# Side-chain swaps in a minibinder against a p-hydroxyphenylacetate 3-hydroxylase reductase

The target was the reductase component of p-hydroxyphenylacetate 3-hydroxylase from Cardiobacteriaceae.

Target sequence, possibly a single domain: MIDAHEFKAAMRLFASGITVLTWKGADTPVQGITVSAFSSLSLHPPLVLFCIDQDAYIYPELCEQKTLIINILAEGQTDLAYQFASGDRSQLEEHLSTANNAALPMLKNAQANLVVNIVNRLAQGDHDIFIAEIQESHIYPERGPLLYYNSRIFHKDAAH

Starting minibinder: MSFDERVREVNLRLIREGYELIEAGASEEEVKERLREIVLSQPPRIRNALKNAYVGVDDFLFGLALSYIEERGEEIVEEER

Modelled complex:
Amino acid sequence: MIDAHEFKAAMRLFASGITVLTWKGADTPVQGITVSAFSSLSLHPPLVLFCIDQDAYIYPELCEQKTLIINILAEGQTDLAYQFASGDRSQLEEHLSTANNAALPMLKNAQANLVVNIVNRLAQGDHDIFIAEIQESHIYPERGPLLYYNSRIFHKDAAH
Amino acid sequence: MSFDERVREVNLRLIREGYELIEAGASEEEVKERLREIVLSQPPRIRNALKNAYVGVDDFLFGLALSYIEERGEEIVEEER
């Protein structure tokens, strides 16, 4: 069985996008967390999954949500990626929209906003796998992606 | 000072101290250990808000934080002059 150093070294080689989960907080207009462990799962029905550390501060609150937004971040959104990783709630209101059928907070200017219903949750090791069904999507393919590779964030120039 | 203001203040300190270490030639491991120490020294609620990025086992969140410090650290340090 590999050790933690070897595991991290391998995972750094898998390039990914960056997502932020958002929902309406109990005492705030938005709560959320930055996630890279996101994947498509199924087409019929349209399922995705994401993985959350069971020790994350927001984990108990997230487990109570039936519906939330998955925001696929665009280039230029590094500040939002950091803020939702580090709990910095400053100046978020200007970045929010509720223009979706669930009236839930989503991040403006993302590459995509996915309104999802949580349909299953499975504990595995130190994380939970959340399985979610996409109900509504807003996609902006002209926006360049925010990418993560080898412990670094990259901005892909979309020439738009 | 409110909870959100305290978290923001600690975040700005982490960004400044991380950037200064990087500019002084510290390794990524040295930066990680210092920032971890700062977060672990915070009151429990503040510590919990920041632990995923700076204390947890999740290499992605620390890598994201480090990349952010490299991108924004100079701007933040210059604003304090």
């Amino acid at each position: 069985m590999i050790d933690a150093h070897e595991f991290k070294a391998a995972m750094r080689l898998f390039a990914s996008g960056i997502t932020v989960l958002t929902w309406k907080g109990a005492d705030t207009p938005v709560q959320g967390i930055t996630v890279s462990a996101f994947s498509s799962l199924s087409l019929h029905p349209p399922l995705v999954l994401f993985c959350i550390d069971q020790d994350a501060y927001i984990y108990p609150e997230l487990c109570e949500q039936k519906t939330l937004i998955i925001n696929i971040l665009a280039e230029g959104q590094t500040d939002l990626a950091y803020q939702f990783a580090s709990g910095d709630r400053s100046q978020l209101e200007e970045h929010l929209s509720t223009a979706n059928n669930a009236a839930l907070p989503m991040l403006k200017n993302a590459q995509a906003n996915l309104v999802v219903n949580i349909v299953n949750r499975l504990a595995q090791g130190d994380h939970d796998i959340f399985i979610a069904e996409i109900q509504e999507s807003h996609i902006y393919p002209e926006r360049g992606p925010l990418l993560y590779y080898n412990s670094r964030i990259f901005h892909k120039d979309a020439a738009h | 000072m409110s909870f959100d203001e305290r978290v923001r203040e600690v975040n700005l300190r982490l960004i400044r101290e991380g950037y200064e270490l990087i500019e002084a030639g510290a390794s990524e491991e040295e930066v990680k250990e210092r920032l971890r120490e700062i977060v672990l020294s915070q009151p429990p609620r503040i510590r919990n808000a920041l632990k995923n990025a700076y204390v947890g086992v999740d290499d992605f969140l620390f890598g994201l934080a480090l990349s952010y410090i490299e991108e924004r650290g100079e701007e933040i340090v210059e604003e304090e002059r």

Every structure and every effect on binding described here was predicted by computation rather than measured.

## 1. R8H

The swap R8H, in the binder's first helix, strengthened the modelled interaction. Arginine had only rested against S90 in a target loop, whereas histidine packed against and hydrogen-bonded to both D88 and S90. A compact polar ring probably suited this loop better than a long, flexible chain. Binder N52 also gained a hydrogen bond to the backbone of target Y57. The variant became the working design.

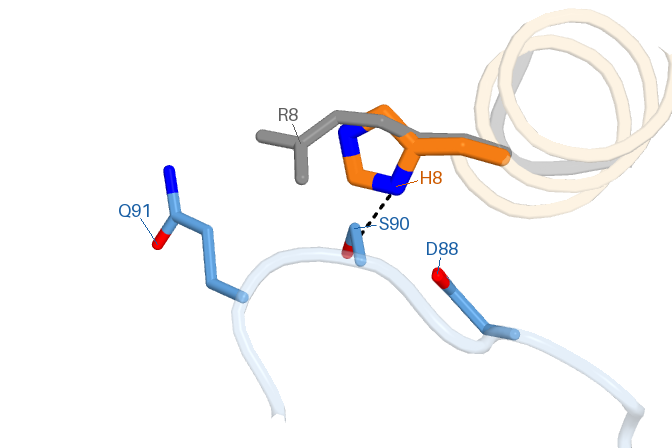
R8H, with the old side chain in gray, the new one in orange and target residues D88, S90 and Q91 in blue. In every panel, a dashed line is a polar contact in that particular model; the text follows the consensus of the predictions, so the two can differ.

## 2. G63S, S67L, Y68E and R72I

Together, G63S, S67L, Y68E and R72I in helix 4 made the modelled interaction far weaker. No reliable pose emerged, so only the old contacts could be read. G63 had grazed target Y148 and S151, S67 had hydrogen-bonded to the backbone of target I153, and Y68 had covered target T78, D79 and Y82. R72 had formed a salt bridge with that same D79. Removing this positive partner while placing a glutamate nearby may have been costly, but no swap could be singled out. All were discarded.

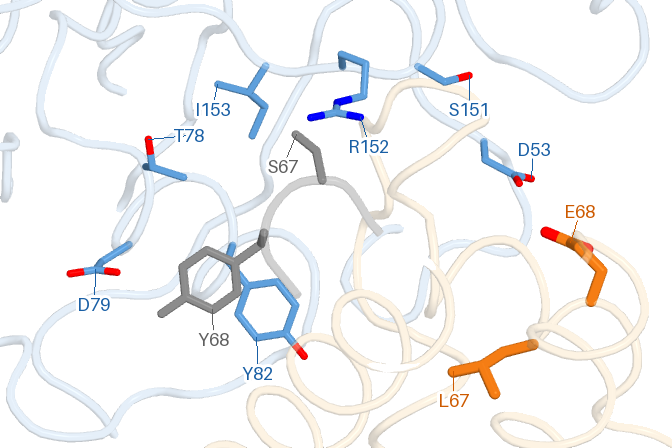
Y68E and S67L, overlaid on the earlier pose, near target T78, D79, Y82, R152 and I153.

## 3. Y54L

With Y54L in helix 3, the modelled interaction was much weaker. Tyrosine had hydrogen-bonded to target Y82, while leucine, which has no polar group, found no steady partner. Binder K51 lost its bond to the backbone of target D55, and binder E28 switched its salt bridge from target R12 to R152. These wider changes suggested that the tyrosine helped to position the whole binder. It was retained.

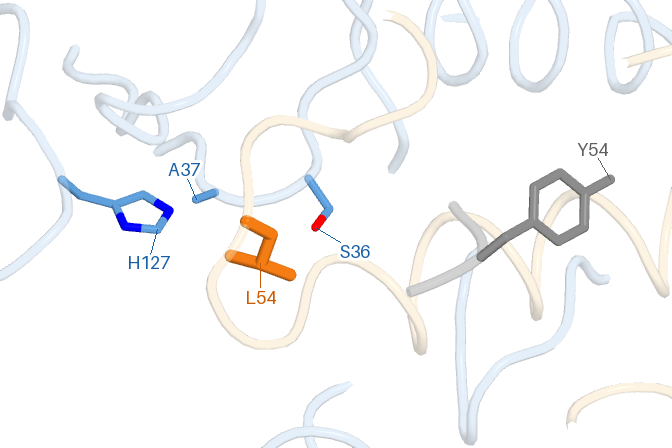
Y54L, with the previous binder overlaid on the new pose, and target S36, A37 and H127.

## 4. Y54W

Placing tryptophan at the same position, Y54W, weakened the modelled interaction. The larger ring packed against target D53, and its backbone bonded to target H127, but the link to target Y82 was again missing. Binder K51 and E28 changed as they had with leucine. Aromatic bulk apparently could not replace a well-placed hydroxyl, and Y54 stayed.

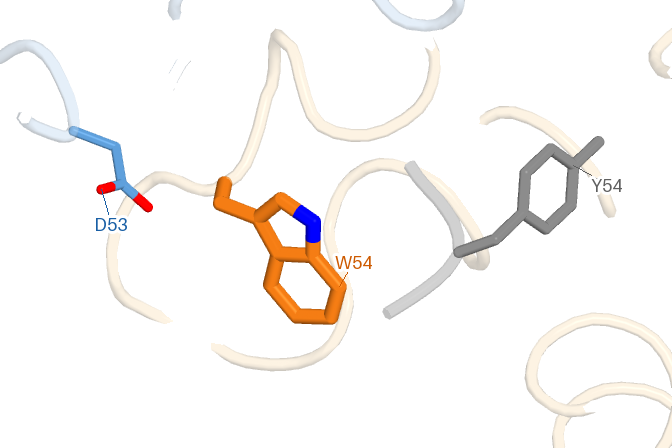
Y54W beside target D53, with the previous binder overlaid on the new pose.

## 5. L50F and E70D

Combining L50F in helix 3 with E70D in helix 4 left the modelled interaction far weaker. Both kept their target partners, S86 for phenylalanine and R152 for aspartate. However, the pose shifted: binder H8 lost hold of target S90, and binder N11 lost its bond to the S86 backbone. The bulkier ring may have displaced helix 1, although the shorter acid could also have contributed. Neither swap was kept.

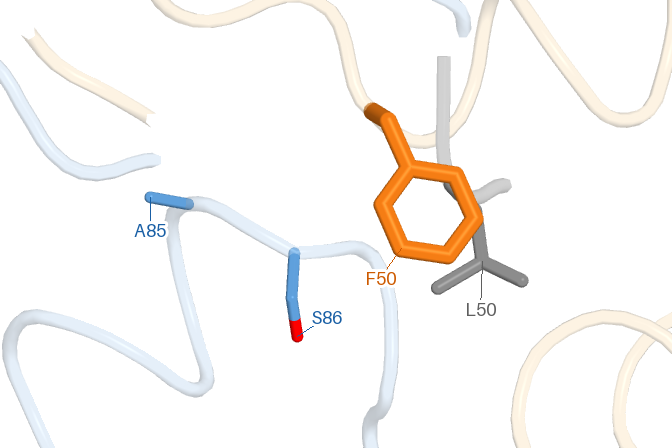
L50F next to target A85 and S86.

## 6. E70K

The charge reversal E70K left the modelled interaction essentially unchanged. It replaced a salt bridge to target R152 with two positive charges close together, which would ordinarily be unfavorable. That bridge therefore seemed to contribute little, perhaps because flexible side chains can move apart into water. The working design kept E70.

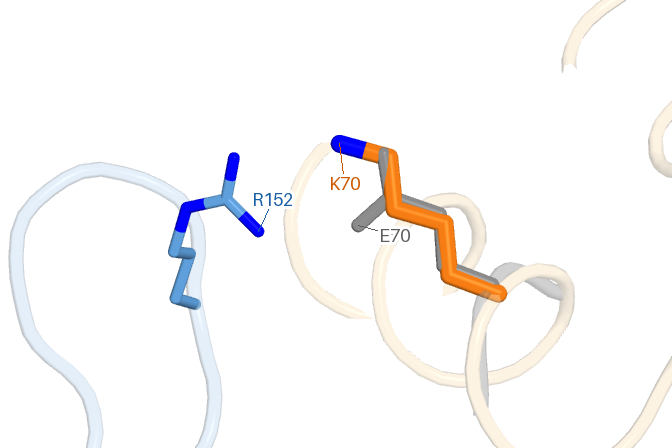
E70K alongside target R152.

## 7. A49V and L64V

The modelled interaction grew stronger with A49V in helix 3 and L64V in helix 4. Alanine had scarcely reached the target, whereas V49 packed against target Y57 and G87, plausibly filling a gap. V64 maintained leucine's contacts with target A81, Y82 and I153 using a smaller side chain. Elsewhere, binder E28 moved from target R12 to R152, and the backbone of binder V57 bonded to target K8. The swaps were not tested separately, and both entered the working design.

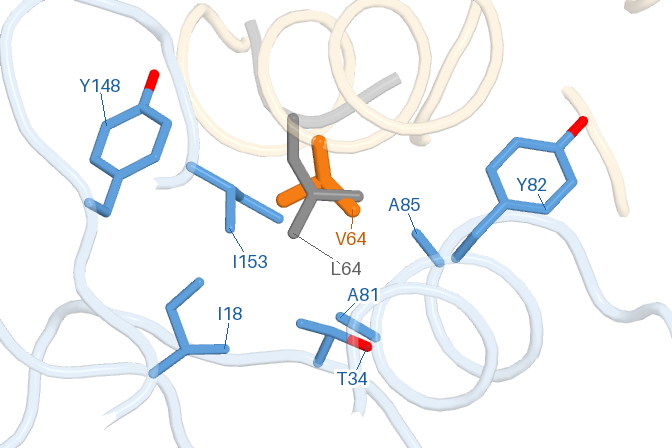
L64V among target residues including A81, Y82, A85 and I153.

## 8. N52D and G56N

Little changed in the modelled interaction when N52D in helix 3 was paired with G56N in the following loop. Like asparagine, D52 packed on target A56 and bonded to the backbone of target Y57. N56 added a hydrogen bond to target D55, where glycine had made no lasting contact. Such a bond may barely repay the loss of bonds to water. The pair was not adopted at this step.

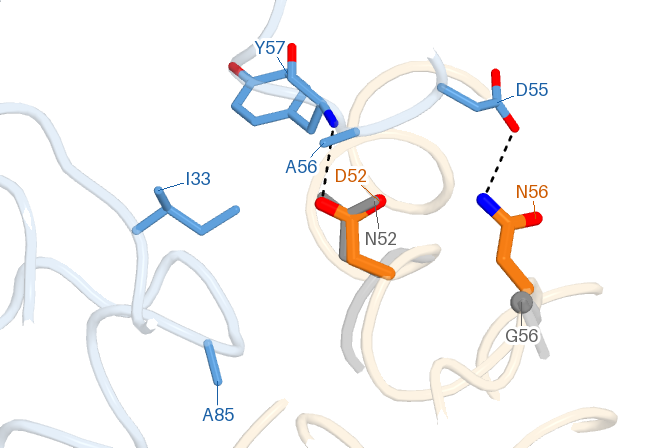
N52D and G56N near target D55, A56 and Y57.

## 9. L14V, N52D, G56N and V57D

Applying N52D and G56N together with L14V in helix 1 and V57D in the loop produced a stronger modelled interaction. D52 and N56 behaved as before, and V14 only brushed target Y82, where leucine had made no steady contact. D57 exchanged valine's backbone hydrogen bond to target K8 for a salt bridge, although binder D58 now lay near the like-charged target D53.

Since N52D and G56N had been neutral as a pair, the gain probably required one or both additional swaps. The new salt bridge was the most evident explanation, but it was not isolated. All four were carried forward.

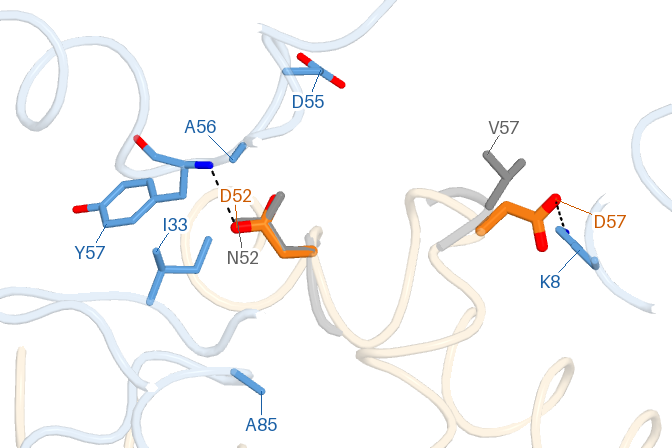
N52D and V57D, with target K8, D55, A56 and Y57.

## 10. N48R

N48R, in helix 3, made no appreciable difference to the modelled interaction. Arginine lay against target Y57 as asparagine had, while binder K51 lost its contact with that ring. The added length and charge found no new partner, and the working design retained N48.

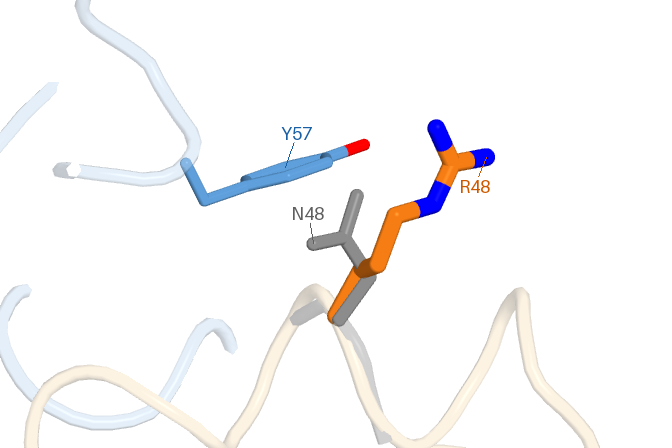
N48R against target Y57.

## 11. N48M and A53E

A weaker modelled interaction followed from N48M and A53E, both in helix 3. Methionine preserved the contact with target Y57. Where alanine had just touched target A85, glutamate packed on target S86 and bonded to its backbone, while binder L61 lost its packing on target T34 and A85. Position 48 had already tolerated arginine, so the likelier cause was a large, charged residue at position 53 disturbing nearby packing. Both swaps were dropped.

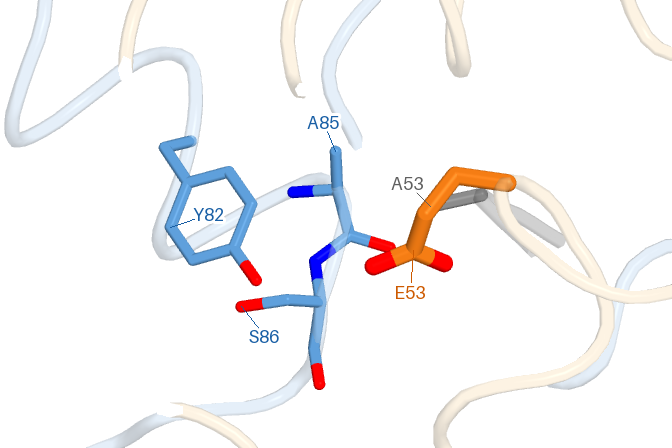
A53E near target Y82, A85 and S86.

## 12. S67W and Y68Q

S67W and Y68Q, adjacent in helix 4, weakened the modelled interaction. Tryptophan packed on target T78 and I153 but gave up serine's hydrogen bond to the I153 backbone. Glutamine bonded to target D79 and still touched Y82, without tyrosine's packing on T78 and D79. Binder L66 and E70 also stopped packing on target R152, and binder E71 lost its bond to T78. The helix may have seated less well, through either swap, and the working design was left as it was.

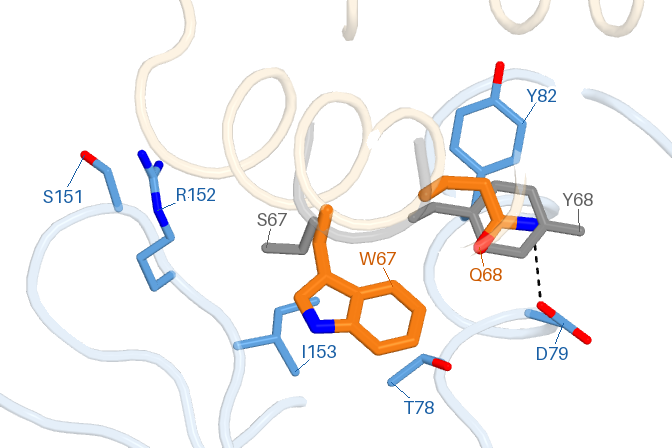
Y68Q and S67W, with target T78, D79, Y82, R152 and I153.

## 13. H8R, L50I, D59F and V64L

The set H8R, L50I, D59F and V64L, spread over helices 1, 3 and 4, gave a weaker modelled interaction. R8 formed a salt bridge with target D88 and bonded to S90, but lacked histidine's packing on both. F59 packed on target F7 and K8 at the expense of aspartate's salt bridge to target R12. Positions 50 and 64 kept their previous partners. Undoing the favorable swap of step 1 and removing an acid from a basic patch were both plausible causes. The set was rejected.

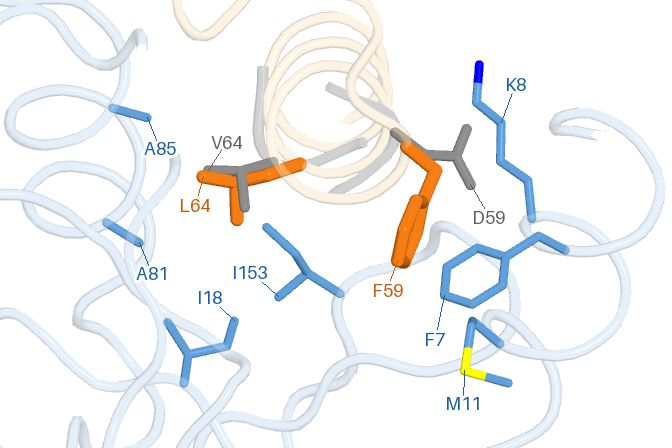
V64L and D59F among target residues including F7, K8, A81 and I153.

## 14. V7Y, N11Q, F60M and A65R

When V7Y and N11Q in helix 1 were combined with F60M and A65R in helix 4, the modelled interaction became much weaker. Y7 engaged target D88, which valine had only skimmed, but binder H8 lost its bonds to target D88 and S90. The longer Q11 lost asparagine's bonds to target Y82 and S86. M60 retained phenylalanine's packing on target T34, V35, S36 and Y148, but not I18. R65 traded alanine's packing on Y82 for a bond to its backbone and contact with target A85 and S86. With so much disturbed, the loss could not be apportioned, and none of the swaps was kept.

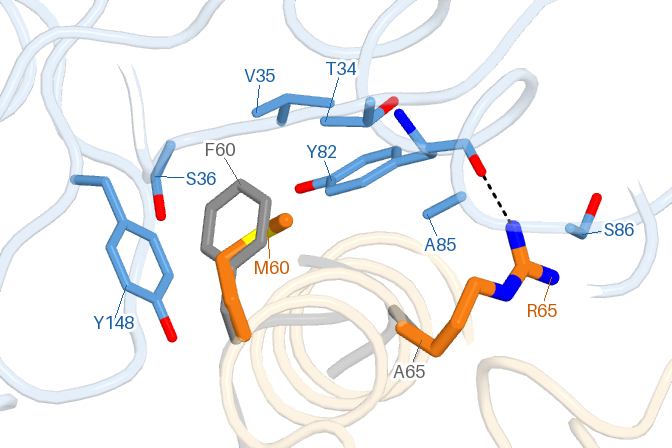
F60M and A65R, with target T34, V35, S36, Y82, A85, S86 and Y148.

## 15. D52N and D59P

The modelled interaction weakened with D52N in helix 3 and D59P at the start of helix 4. N52 made the same contacts as aspartate. Proline still packed on target K8 and gained a backbone bond to target Y148, but the salt bridge to target R12 disappeared. Position 52 had appeared indifferent in step 8, so the lost charge or proline's rigidity was the more probable cause. Both aspartates remained.

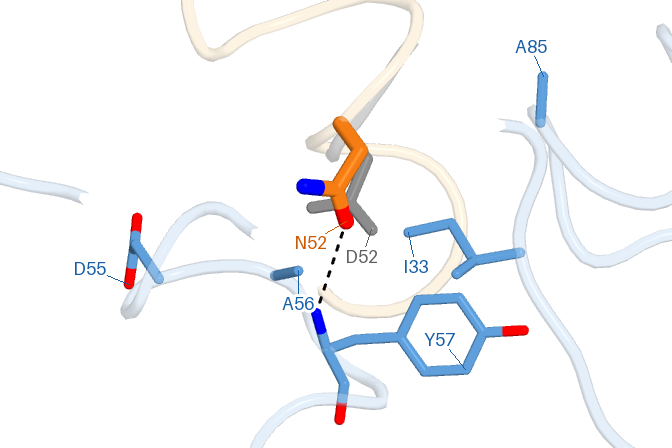
D52N near target D55, A56 and Y57.

## 16. E28Q

After E28Q in helix 2, the modelled interaction stayed about the same. The salt bridge to target R152 became a hydrogen bond. As in step 6, charge pairing with this arginine seemed dispensable. E28 was left in place.

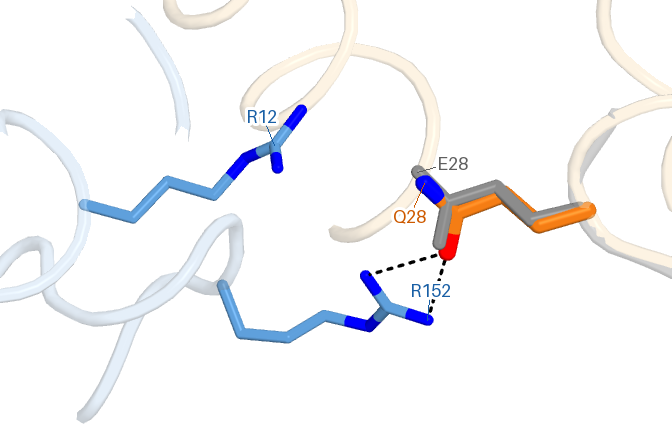
E28Q with target R12 and R152.

## 17. Y68M

Y68M, in helix 4, neither strengthened nor weakened the modelled interaction noticeably. Methionine covered target T78, D79 and Y82 as tyrosine had, and binder V64 regained contact with Y82. A large, mostly nonpolar side chain thus appeared sufficient here, with or without a ring. The working design kept tyrosine.

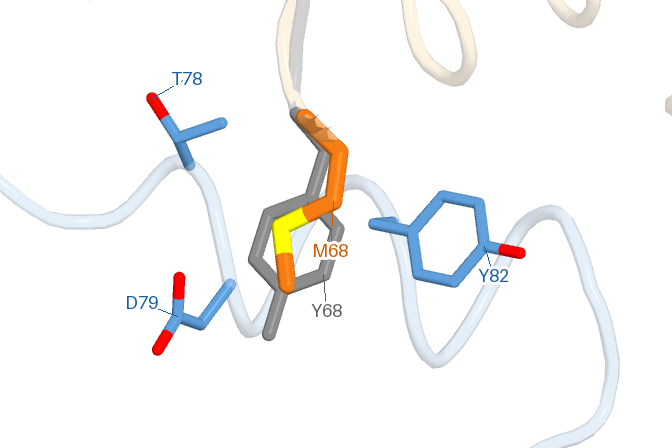
Y68M over target T78, D79 and Y82.

## 18. L66F

The modelled interaction held steady with L66F in helix 4. Leucine had packed on target R152, whereas phenylalanine made no consistent contact, and binder Y68 gained a hydrogen bond to target D79. Either the lost packing mattered little or the new bond offset it. The swap was not adopted.

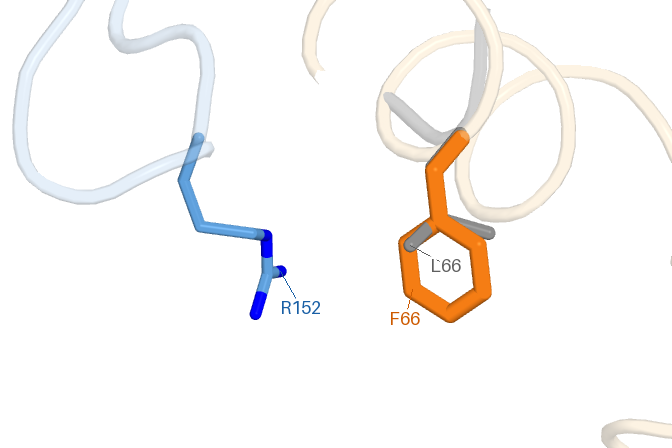
L66F near target R152.

## The resulting design

The best design was that of step 9, carrying R8H, L14V, A49V, N52D, G56N, V57D and L64V. Its modelled interaction was far stronger than that of the starting binder, and its interface was predicted with confidence.

Final sequence: MSFDERVHEVNLRVIREGYELIEAGASEEEVKERLREIVLSQPPRIRNVLKDAYVNDDDFLFGVALSYIEERGEEIVEEER

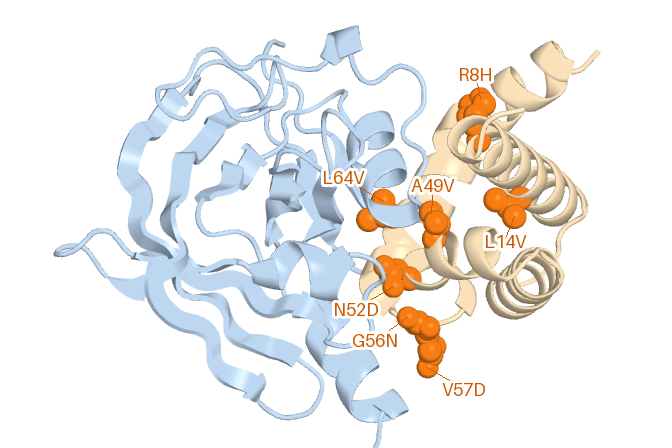
The whole final complex, with the target in pale blue, the binder in pale orange and side chains that differ from the start as orange spheres.

## What the predictions favored

The predictions favored a binder gathered around target Y82, with hydrogen bonds from binder Y54 and N11 and packing from I15, A65 and Y68. The clearest single-position preferences were tyrosine at 54 and histidine at 8, the latter facing target D88 and S90.

Evidence from combined swaps was less direct. It favored aspartates at binder positions 57 and 59 opposite target K8 and R12, and valines at 49 and 64 for close nonpolar packing. It was also consistent with keeping F60 against target I18, T34 to S36 and Y148, and a small hydrogen-bonding residue at 67 beside the backbone of target I153. Binder position 68 accepted tyrosine or methionine, while single swaps at 28, 48, 66 and 70 made little difference.

The changes to avoid were those that broke the bond from binder Y54 to target Y82, removed the acid at 59, or added bulk at binder positions 50, 53, 65 and 67, although the last two cautions rested on combined swaps. New hydrogen bonds did not reliably strengthen the modelled interaction, especially when established contacts were lost in exchange.